Interviewer: The target is a DUF771 domain-containing protein from Staphylococcus.

Target sequence: MTTKTWWSMEDLMNESNESRKWIKDNLIKNEEVWKEIESFSYLPKHNNDEYRFVGTKMRAFLENNFKRLKEG

Starting nanobody, numbered sequentially along the chain: QVQLQESGGGLVQAGGSLRLSCAASGSDSWLDIMGWYRQAPGKQRELVAHSVGPGYTEYADSVKGRFTISRDNAKNTVYLQMNSLKPEDTAVYYCNAKDHGSGRTVYNYWGQGTQVTVSS

Designer: Every structure and outcome here is a computed prediction, with no experiment to confirm it.

Interviewer: The first trial is Lys98Leu, in the binder's CDR3, where the lysine rests against the target's Asn47. Is the variant predicted to bind more tightly?

Designer: No, about as tightly, so the starting design remains the template, our best so far. Leucine also rests against Asn47, which suggests that this contact needs no positive charge.

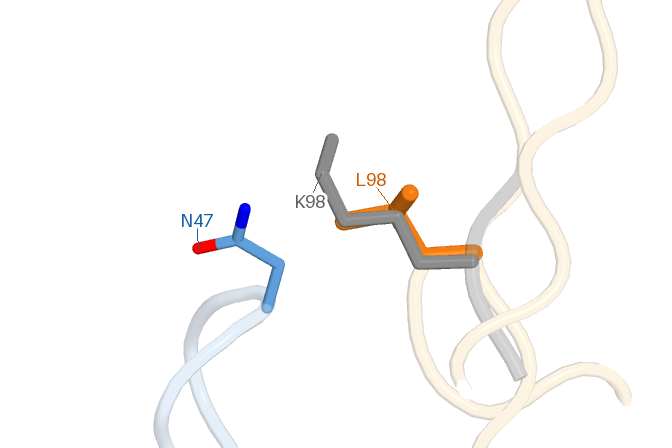
Lys98Leu beside the target's Asn47, with the old side chain gray, the new one orange and target residues blue. Here and below, any dashes link polar atoms that lie close in one sampled model; the text counts only contacts that most of the models share.

Interviewer: In CDR1, Trp30 lies against the target's Lys24 and Lys29, with a backbone hydrogen bond to Lys24. Would ordering Trp30Tyr give me a better binder?

Designer: No, a predicted equivalent, so the template stays. Tyrosine keeps those contacts and adds the target's Ile28. Either aromatic ring seems able to cover the lysines' hydrocarbon stems.

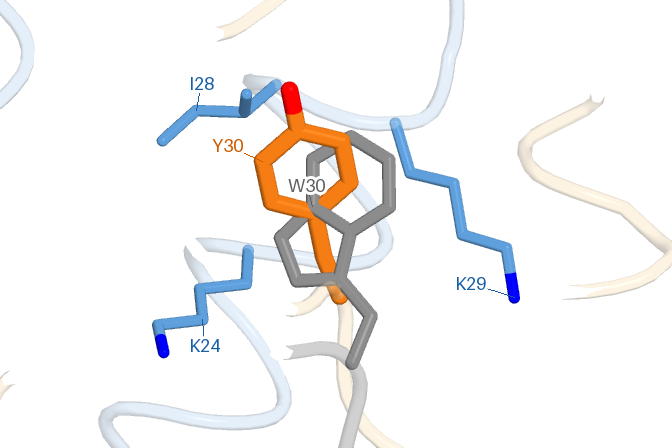
Trp30Tyr with the target's Lys24, Ile28 and Lys29.

Interviewer: Gly103 in CDR3 only grazes the target's Glu10 and Glu50. Is Gly103Pro a good or bad idea for binding?

Designer: Neither, really. Modelled binding holds steady, and the glycine stays. Proline just brushes Glu10, so this position probably sits too far out to matter much.

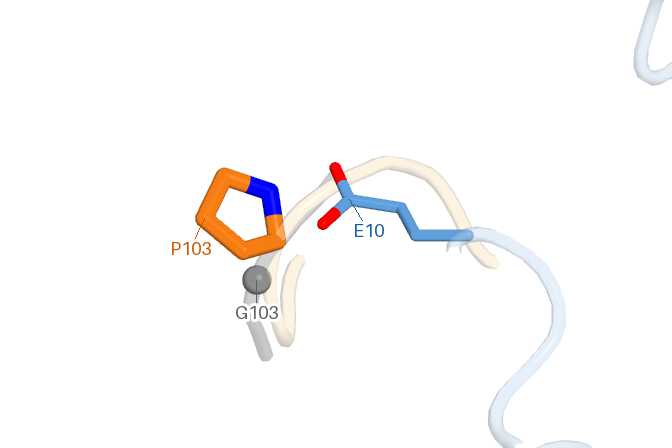
Gly103Pro near the target's Glu10.

Interviewer: Pro54 in CDR2 sits against the target's Ile28 and Trp34, with a backbone hydrogen bond to Trp34. Is complex formation favoured or disfavoured by Pro54Ile?

Designer: Neither, in the prediction, so proline remains. Isoleucine keeps only the packing against Trp34. Elsewhere, polar contacts form with the target's Asp25 and Arg20 while one to its His46 goes, and these shifts may cancel out.

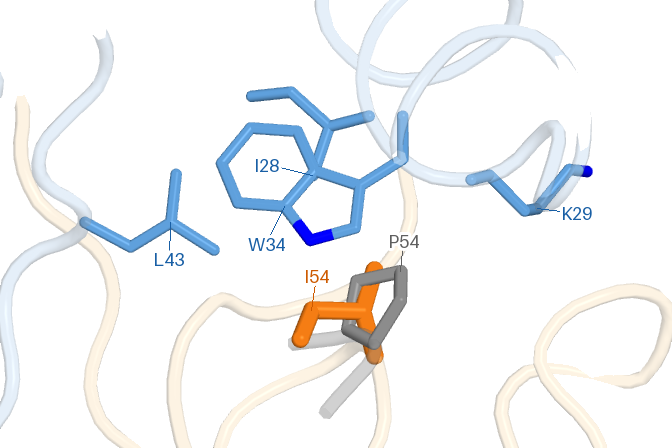
Pro54Ile with the target's Ile28, Lys29, Trp34 and Leu43.

Interviewer: Asp28 in CDR1 makes a backbone hydrogen bond to the target's Lys21. Does the Asp28Glu variant bind more tightly?

Designer: No, its computed binding is about the same, and the template is unchanged. The longer glutamate keeps the bond and leans on Lys21, but the binder's Trp30 and Pro54 each give up a contact, perhaps offsetting that.

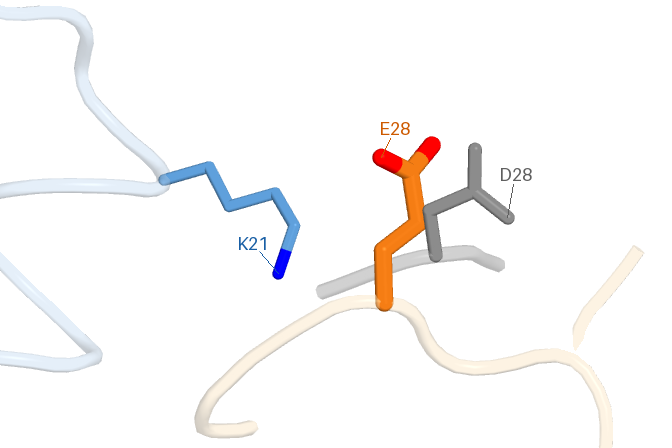
Asp28Glu beside the target's Lys21.

Interviewer: Ile33 in CDR1 lies against the target's Lys45. Would Ile33Ser be a better binder to order?

Designer: No, it is expected to be equivalent, and isoleucine stays. The small serine makes no lasting contact, and a few interactions elsewhere fade too. The contacts don't explain why that costs so little.

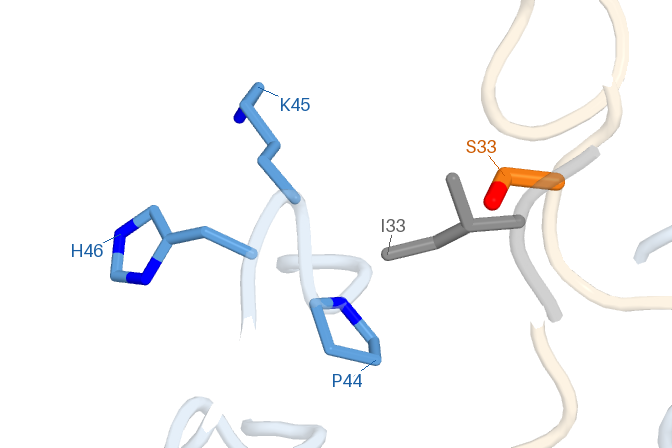
Ile33Ser with the target's Pro44, Lys45 and His46.

Interviewer: Next is Trp30Tyr+Gly55Thr+Asp99Leu. Trp30 covers the target's Lys24 and Lys29, Gly55 in CDR2 has no stable contact, and Asp99 in CDR3 forms a salt bridge with Lys24. Good idea or bad?

Designer: Good idea. Predicted affinity rises sharply, and this becomes the template. Tyr30 again reaches the target's Ile28, Thr55 packs against and hydrogen-bonds to its Trp34, and Leu99 hardly meets Lys24. Threonine offers both a methyl and a hydroxyl where glycine had no side chain, a plausible source of the gain. Trp30Tyr was neutral alone, but the other two are not tested separately, so no single substitution earns the credit.

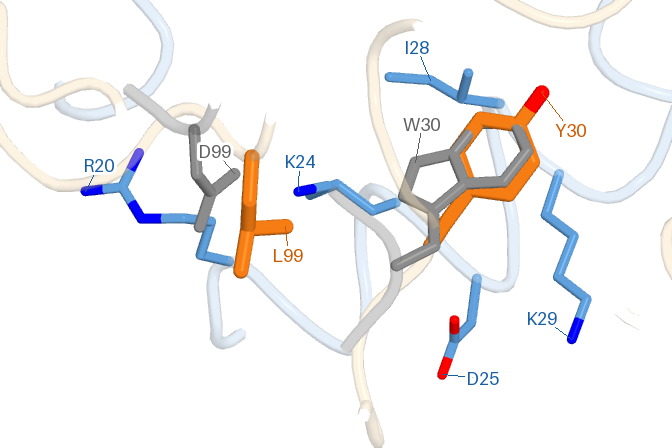
Trp30Tyr and Asp99Leu with the target's Arg20, Lys24, Asp25, Ile28 and Lys29.

Interviewer: In this template, Asn108 in CDR3 hydrogen-bonds to the target's Asn47. Does Asn108Gly favour or disfavour the complex?

Designer: Neither; modelled formation is essentially unaffected, and asparagine is retained. Glycine loses the bond, which may be worth little because water can satisfy both amides.

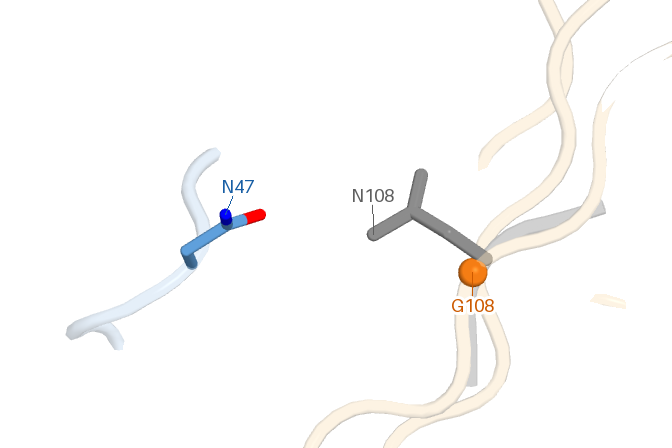
Asn108Gly near the target's Asn47.

Interviewer: Now Val52Ile+Gly101Gln+Val106Ser. Val52 in CDR2 touches the target's Lys45. In CDR3, Gly101 skims the target's Glu10 and Arg20, and Val106 rests on its Asn47. Does this variant bind more tightly?

Designer: No, less tightly by prediction, so the template stands. Ile52 adds the target's Leu43, but Gln101 only skims Arg20, and Ser106 leaves Asn47 and just brushes Asn48. The binder's Tyr56 also comes off Lys45. Lost packing could explain the drop, though the blame can't be divided among the three.

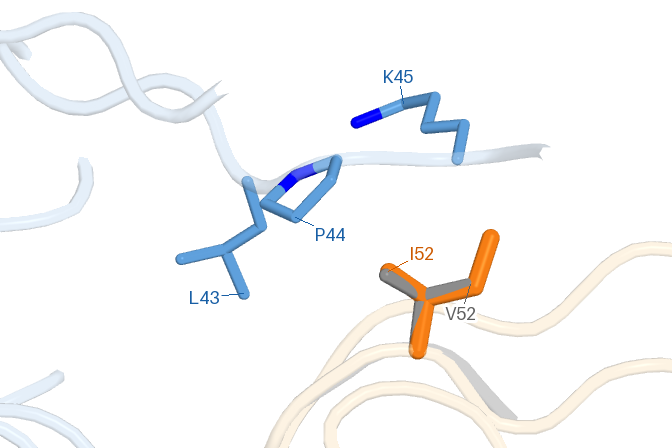
Val52Ile with the target's Leu43, Pro44 and Lys45.

Interviewer: His100 in CDR3 sits against the target's Pro44. Would ordering His100Tyr get me a better binder?

Designer: Yes, the prediction is a better binder, and it becomes the template. Tyrosine keeps Pro44 and hydrogen-bonds to the backbone of the target's His46. Histidine made that bond in the starting design but had since lost it, so the longer aromatic side chain may hold this target loop more securely.

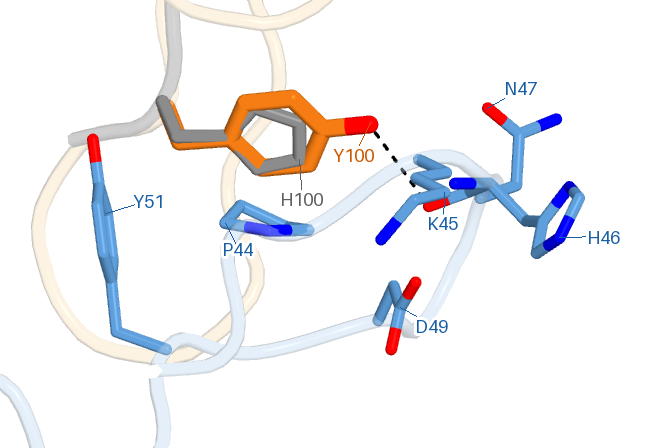
His100Tyr with the target's loop residues Pro44 to Asn47, Asp49 and Tyr51.

Interviewer: What about Tyr30Ala+Pro54Thr+Tyr100Arg? Tyr30 lies across the target's Lys24, Ile28 and Lys29, Pro54 meets its Ile28, Glu31 and Trp34, and Tyr100 holds its Pro44 and His46. Good or bad for binding?

Designer: Bad; computed binding drops steeply, and the template is kept. The variant has no reliable placement on the target, so I can't describe new contacts. Removing rings from all three CDRs probably strips away too much packing, but their separate effects are unknown.

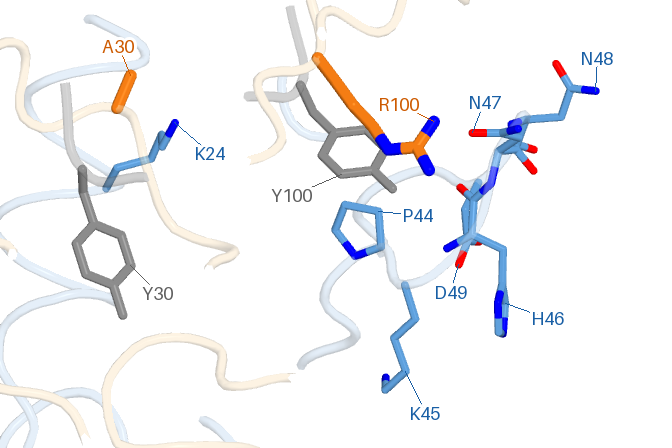
Tyr100Arg and Tyr30Ala, laid onto the template's pose, with the target's Lys24 and Pro44 to Asp49.

Interviewer: Back to Ile33, still against the target's Lys45. Is complex formation favoured or disfavoured by Ile33Tyr?

Designer: Favoured, the prediction says, and this is the new template. Tyrosine also lies against Lys45. Nearby, the binder's Tyr30 gains a backbone hydrogen bond to the target's Asp25, while the binder's Asp32 settles against the target's Tyr51 and loses its salt bridge with Lys24. Since serine matched isoleucine earlier, I infer that a broad ring offers something neither could, perhaps covering the lysine better or reseating CDR1.

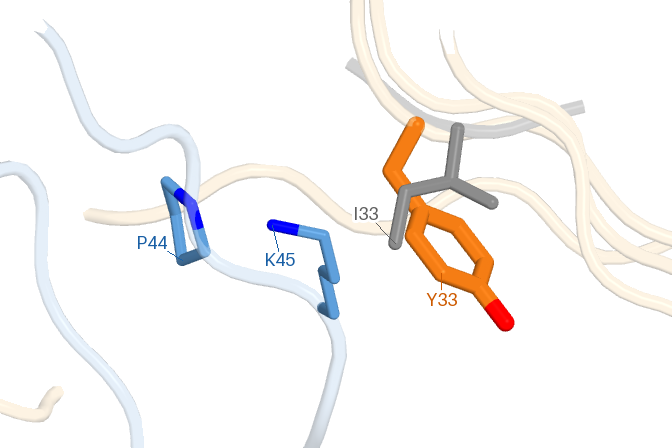
Ile33Tyr with the target's Pro44 and Lys45.

Interviewer: Tyr30 now has backbone hydrogen bonds to the target's Lys24 and Asp25, and packs against Lys24, Ile28 and Lys29. Does Tyr30Ile bind more tightly?

Designer: No, it is predicted to bind far less tightly, so tyrosine stays. Isoleucine touches only Lys29, and the binder's Asp28 and Ser29 let go of the target's Lys21. Tryptophan and tyrosine were interchangeable here, so being hydrophobic seems insufficient. It probably takes a large, flat ring to span this stretch of helix.

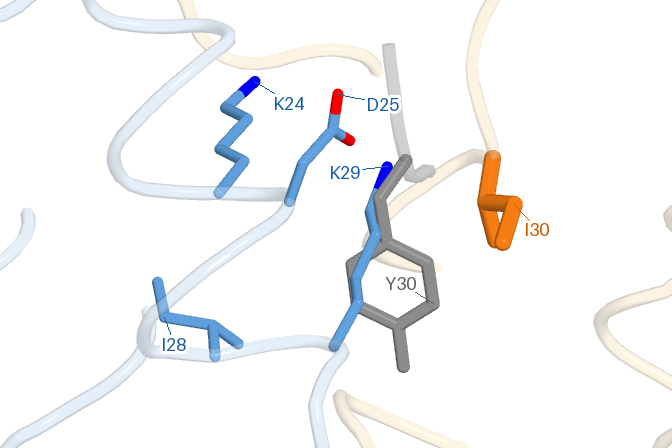
Tyr30Ile with the target's Lys24, Asp25, Ile28 and Lys29.

Interviewer: The binder's Asp28 leans on the target's Lys21 and keeps its backbone hydrogen bond there. Would ordering Asp28Thr give me something better?

Designer: No, an equivalent binder as modelled, so the template holds. Threonine keeps the bond without the packing. With aspartate, glutamate and threonine all tolerated, the side chain and its charge appear to matter little.

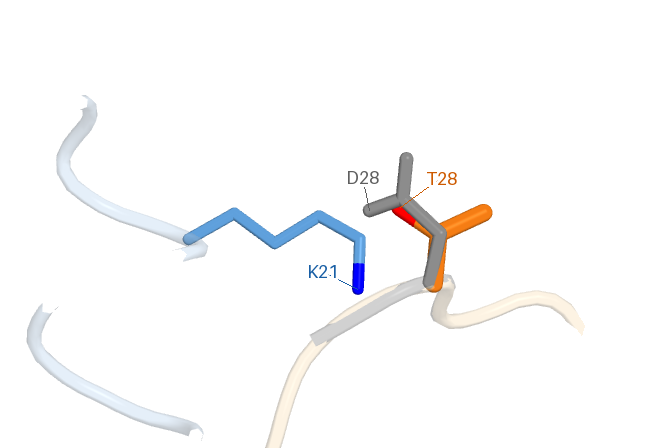
Asp28Thr beside the target's Lys21.

Interviewer: Take Gly53Val+Thr55Gly+Gly101Glu. In CDR2, Gly53 grazes the target's Ile28 and Leu43, while Thr55 hydrogen-bonds to its Trp34 and Glu38 and packs against Trp34 and Lys35. Gly101 skims the target's Glu10 and Arg20. Good idea or bad?

Designer: Bad idea. Predicted binding falls a long way, and the template stays. Val53 meets Leu43, Glu101 hardly reaches Arg20, and Gly55 holds nothing steadily. CDR1 also loses contacts with the target's Lys21 and Lys24. This fits a useful role for Thr55, but replacing two glycines could also distort the loops.

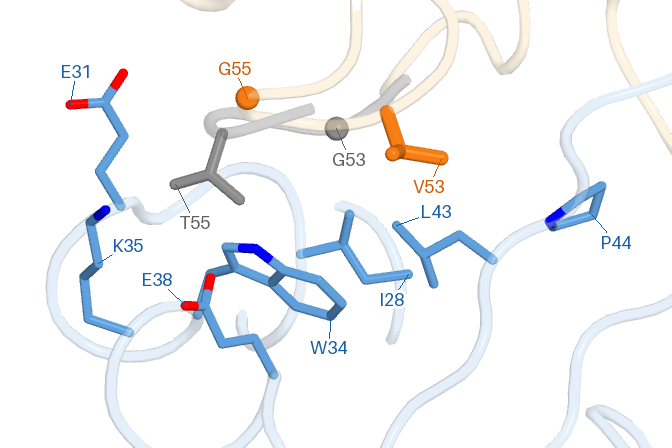
Thr55Gly and Gly53Val with target residues including Ile28, Trp34, Lys35, Glu38 and Leu43.

Interviewer: Arg104 in CDR3 lies against the target's Glu50 and forms a salt bridge with it. Does Arg104Gly favour or disfavour complex formation?

Designer: Neither; the computed outcome is about level, and arginine remains. Glycine scarcely reaches Glu50. The bridge may do little more than repay the cost of drawing two charges away from water.

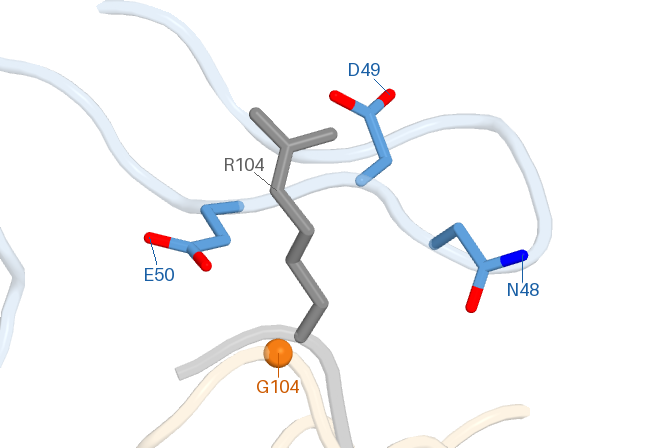
Arg104Gly with the target's Asn48, Asp49 and Glu50.

Interviewer: Asp32 in CDR1 hydrogen-bonds to the target's Tyr51 and packs against it. Does the Asp32Ser variant bind more tightly?

Designer: No, far less tightly in the prediction, and aspartate is kept. No dependable binding arrangement emerges, so the reason is uncertain. A carboxylate is a strong acceptor for a tyrosine hydroxyl, and the shorter, uncharged serine may be unable to replace it.

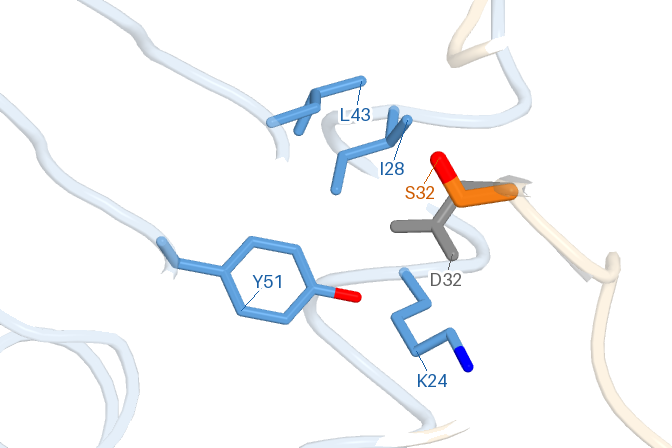
Asp32Ser, laid onto the template's pose, with the target's Lys24, Ile28, Leu43 and Tyr51.

Interviewer: Which design comes out best overall?

Designer: The one carrying Trp30Tyr+Ile33Tyr+Gly55Thr+Asp99Leu+His100Tyr. It is predicted to bind far better than the starting design, with a confidently modelled interface.

Final sequence: QVQLQESGGGLVQAGGSLRLSCAASGSDSYLDYMGWYRQAPGKQRELVAHSVGPTYTEYADSVKGRFTISRDNAKNTVYLQMNSLKPEDTAVYYCNAKLYGSGRTVYNYWGQGTQVTVSS

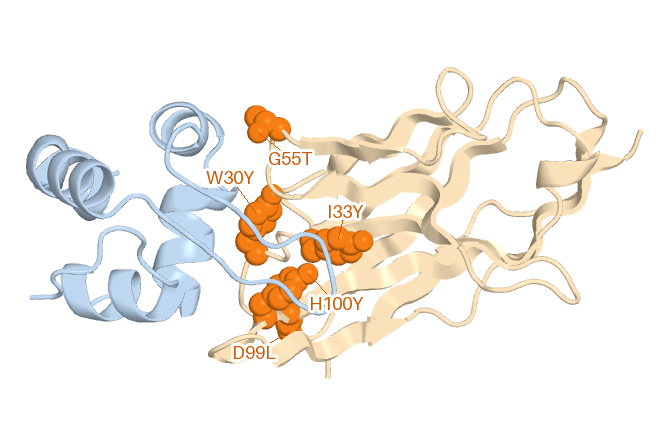
The whole final complex, with the target pale blue, the binder pale orange and side chains that differ from the start as orange spheres.

Interviewer: So what does this target want from a binder?

Designer: The predictions favour aromatic rings at three binder positions. Position 30 takes tyrosine or tryptophan across the target's helical Lys24 and Lys29, with tyrosine also reaching Ile28. Tyr33 lies against the target's Lys45, and Tyr100 ends up against its Pro44, His46, Asp49 and Tyr51, bonding to the His46 backbone. They also favour keeping the binder's Asp32 as the partner for the target's Tyr51. A small side chain that can both pack and hydrogen-bond, like Thr55, appears to suit the target's Trp34 and Glu38, though that evidence comes only from combined substitutions.

Binder positions 28, 98, 103, 104 and 108 tolerate the substitutions tried, and salt bridges look like a poor guide, since several vanish with no net predicted loss. The predictions argue against giving up the ring at 30 or shrinking Asp32 to serine, and, less directly, against removing Thr55 or replacing the rings at 30, 54 and 100 together.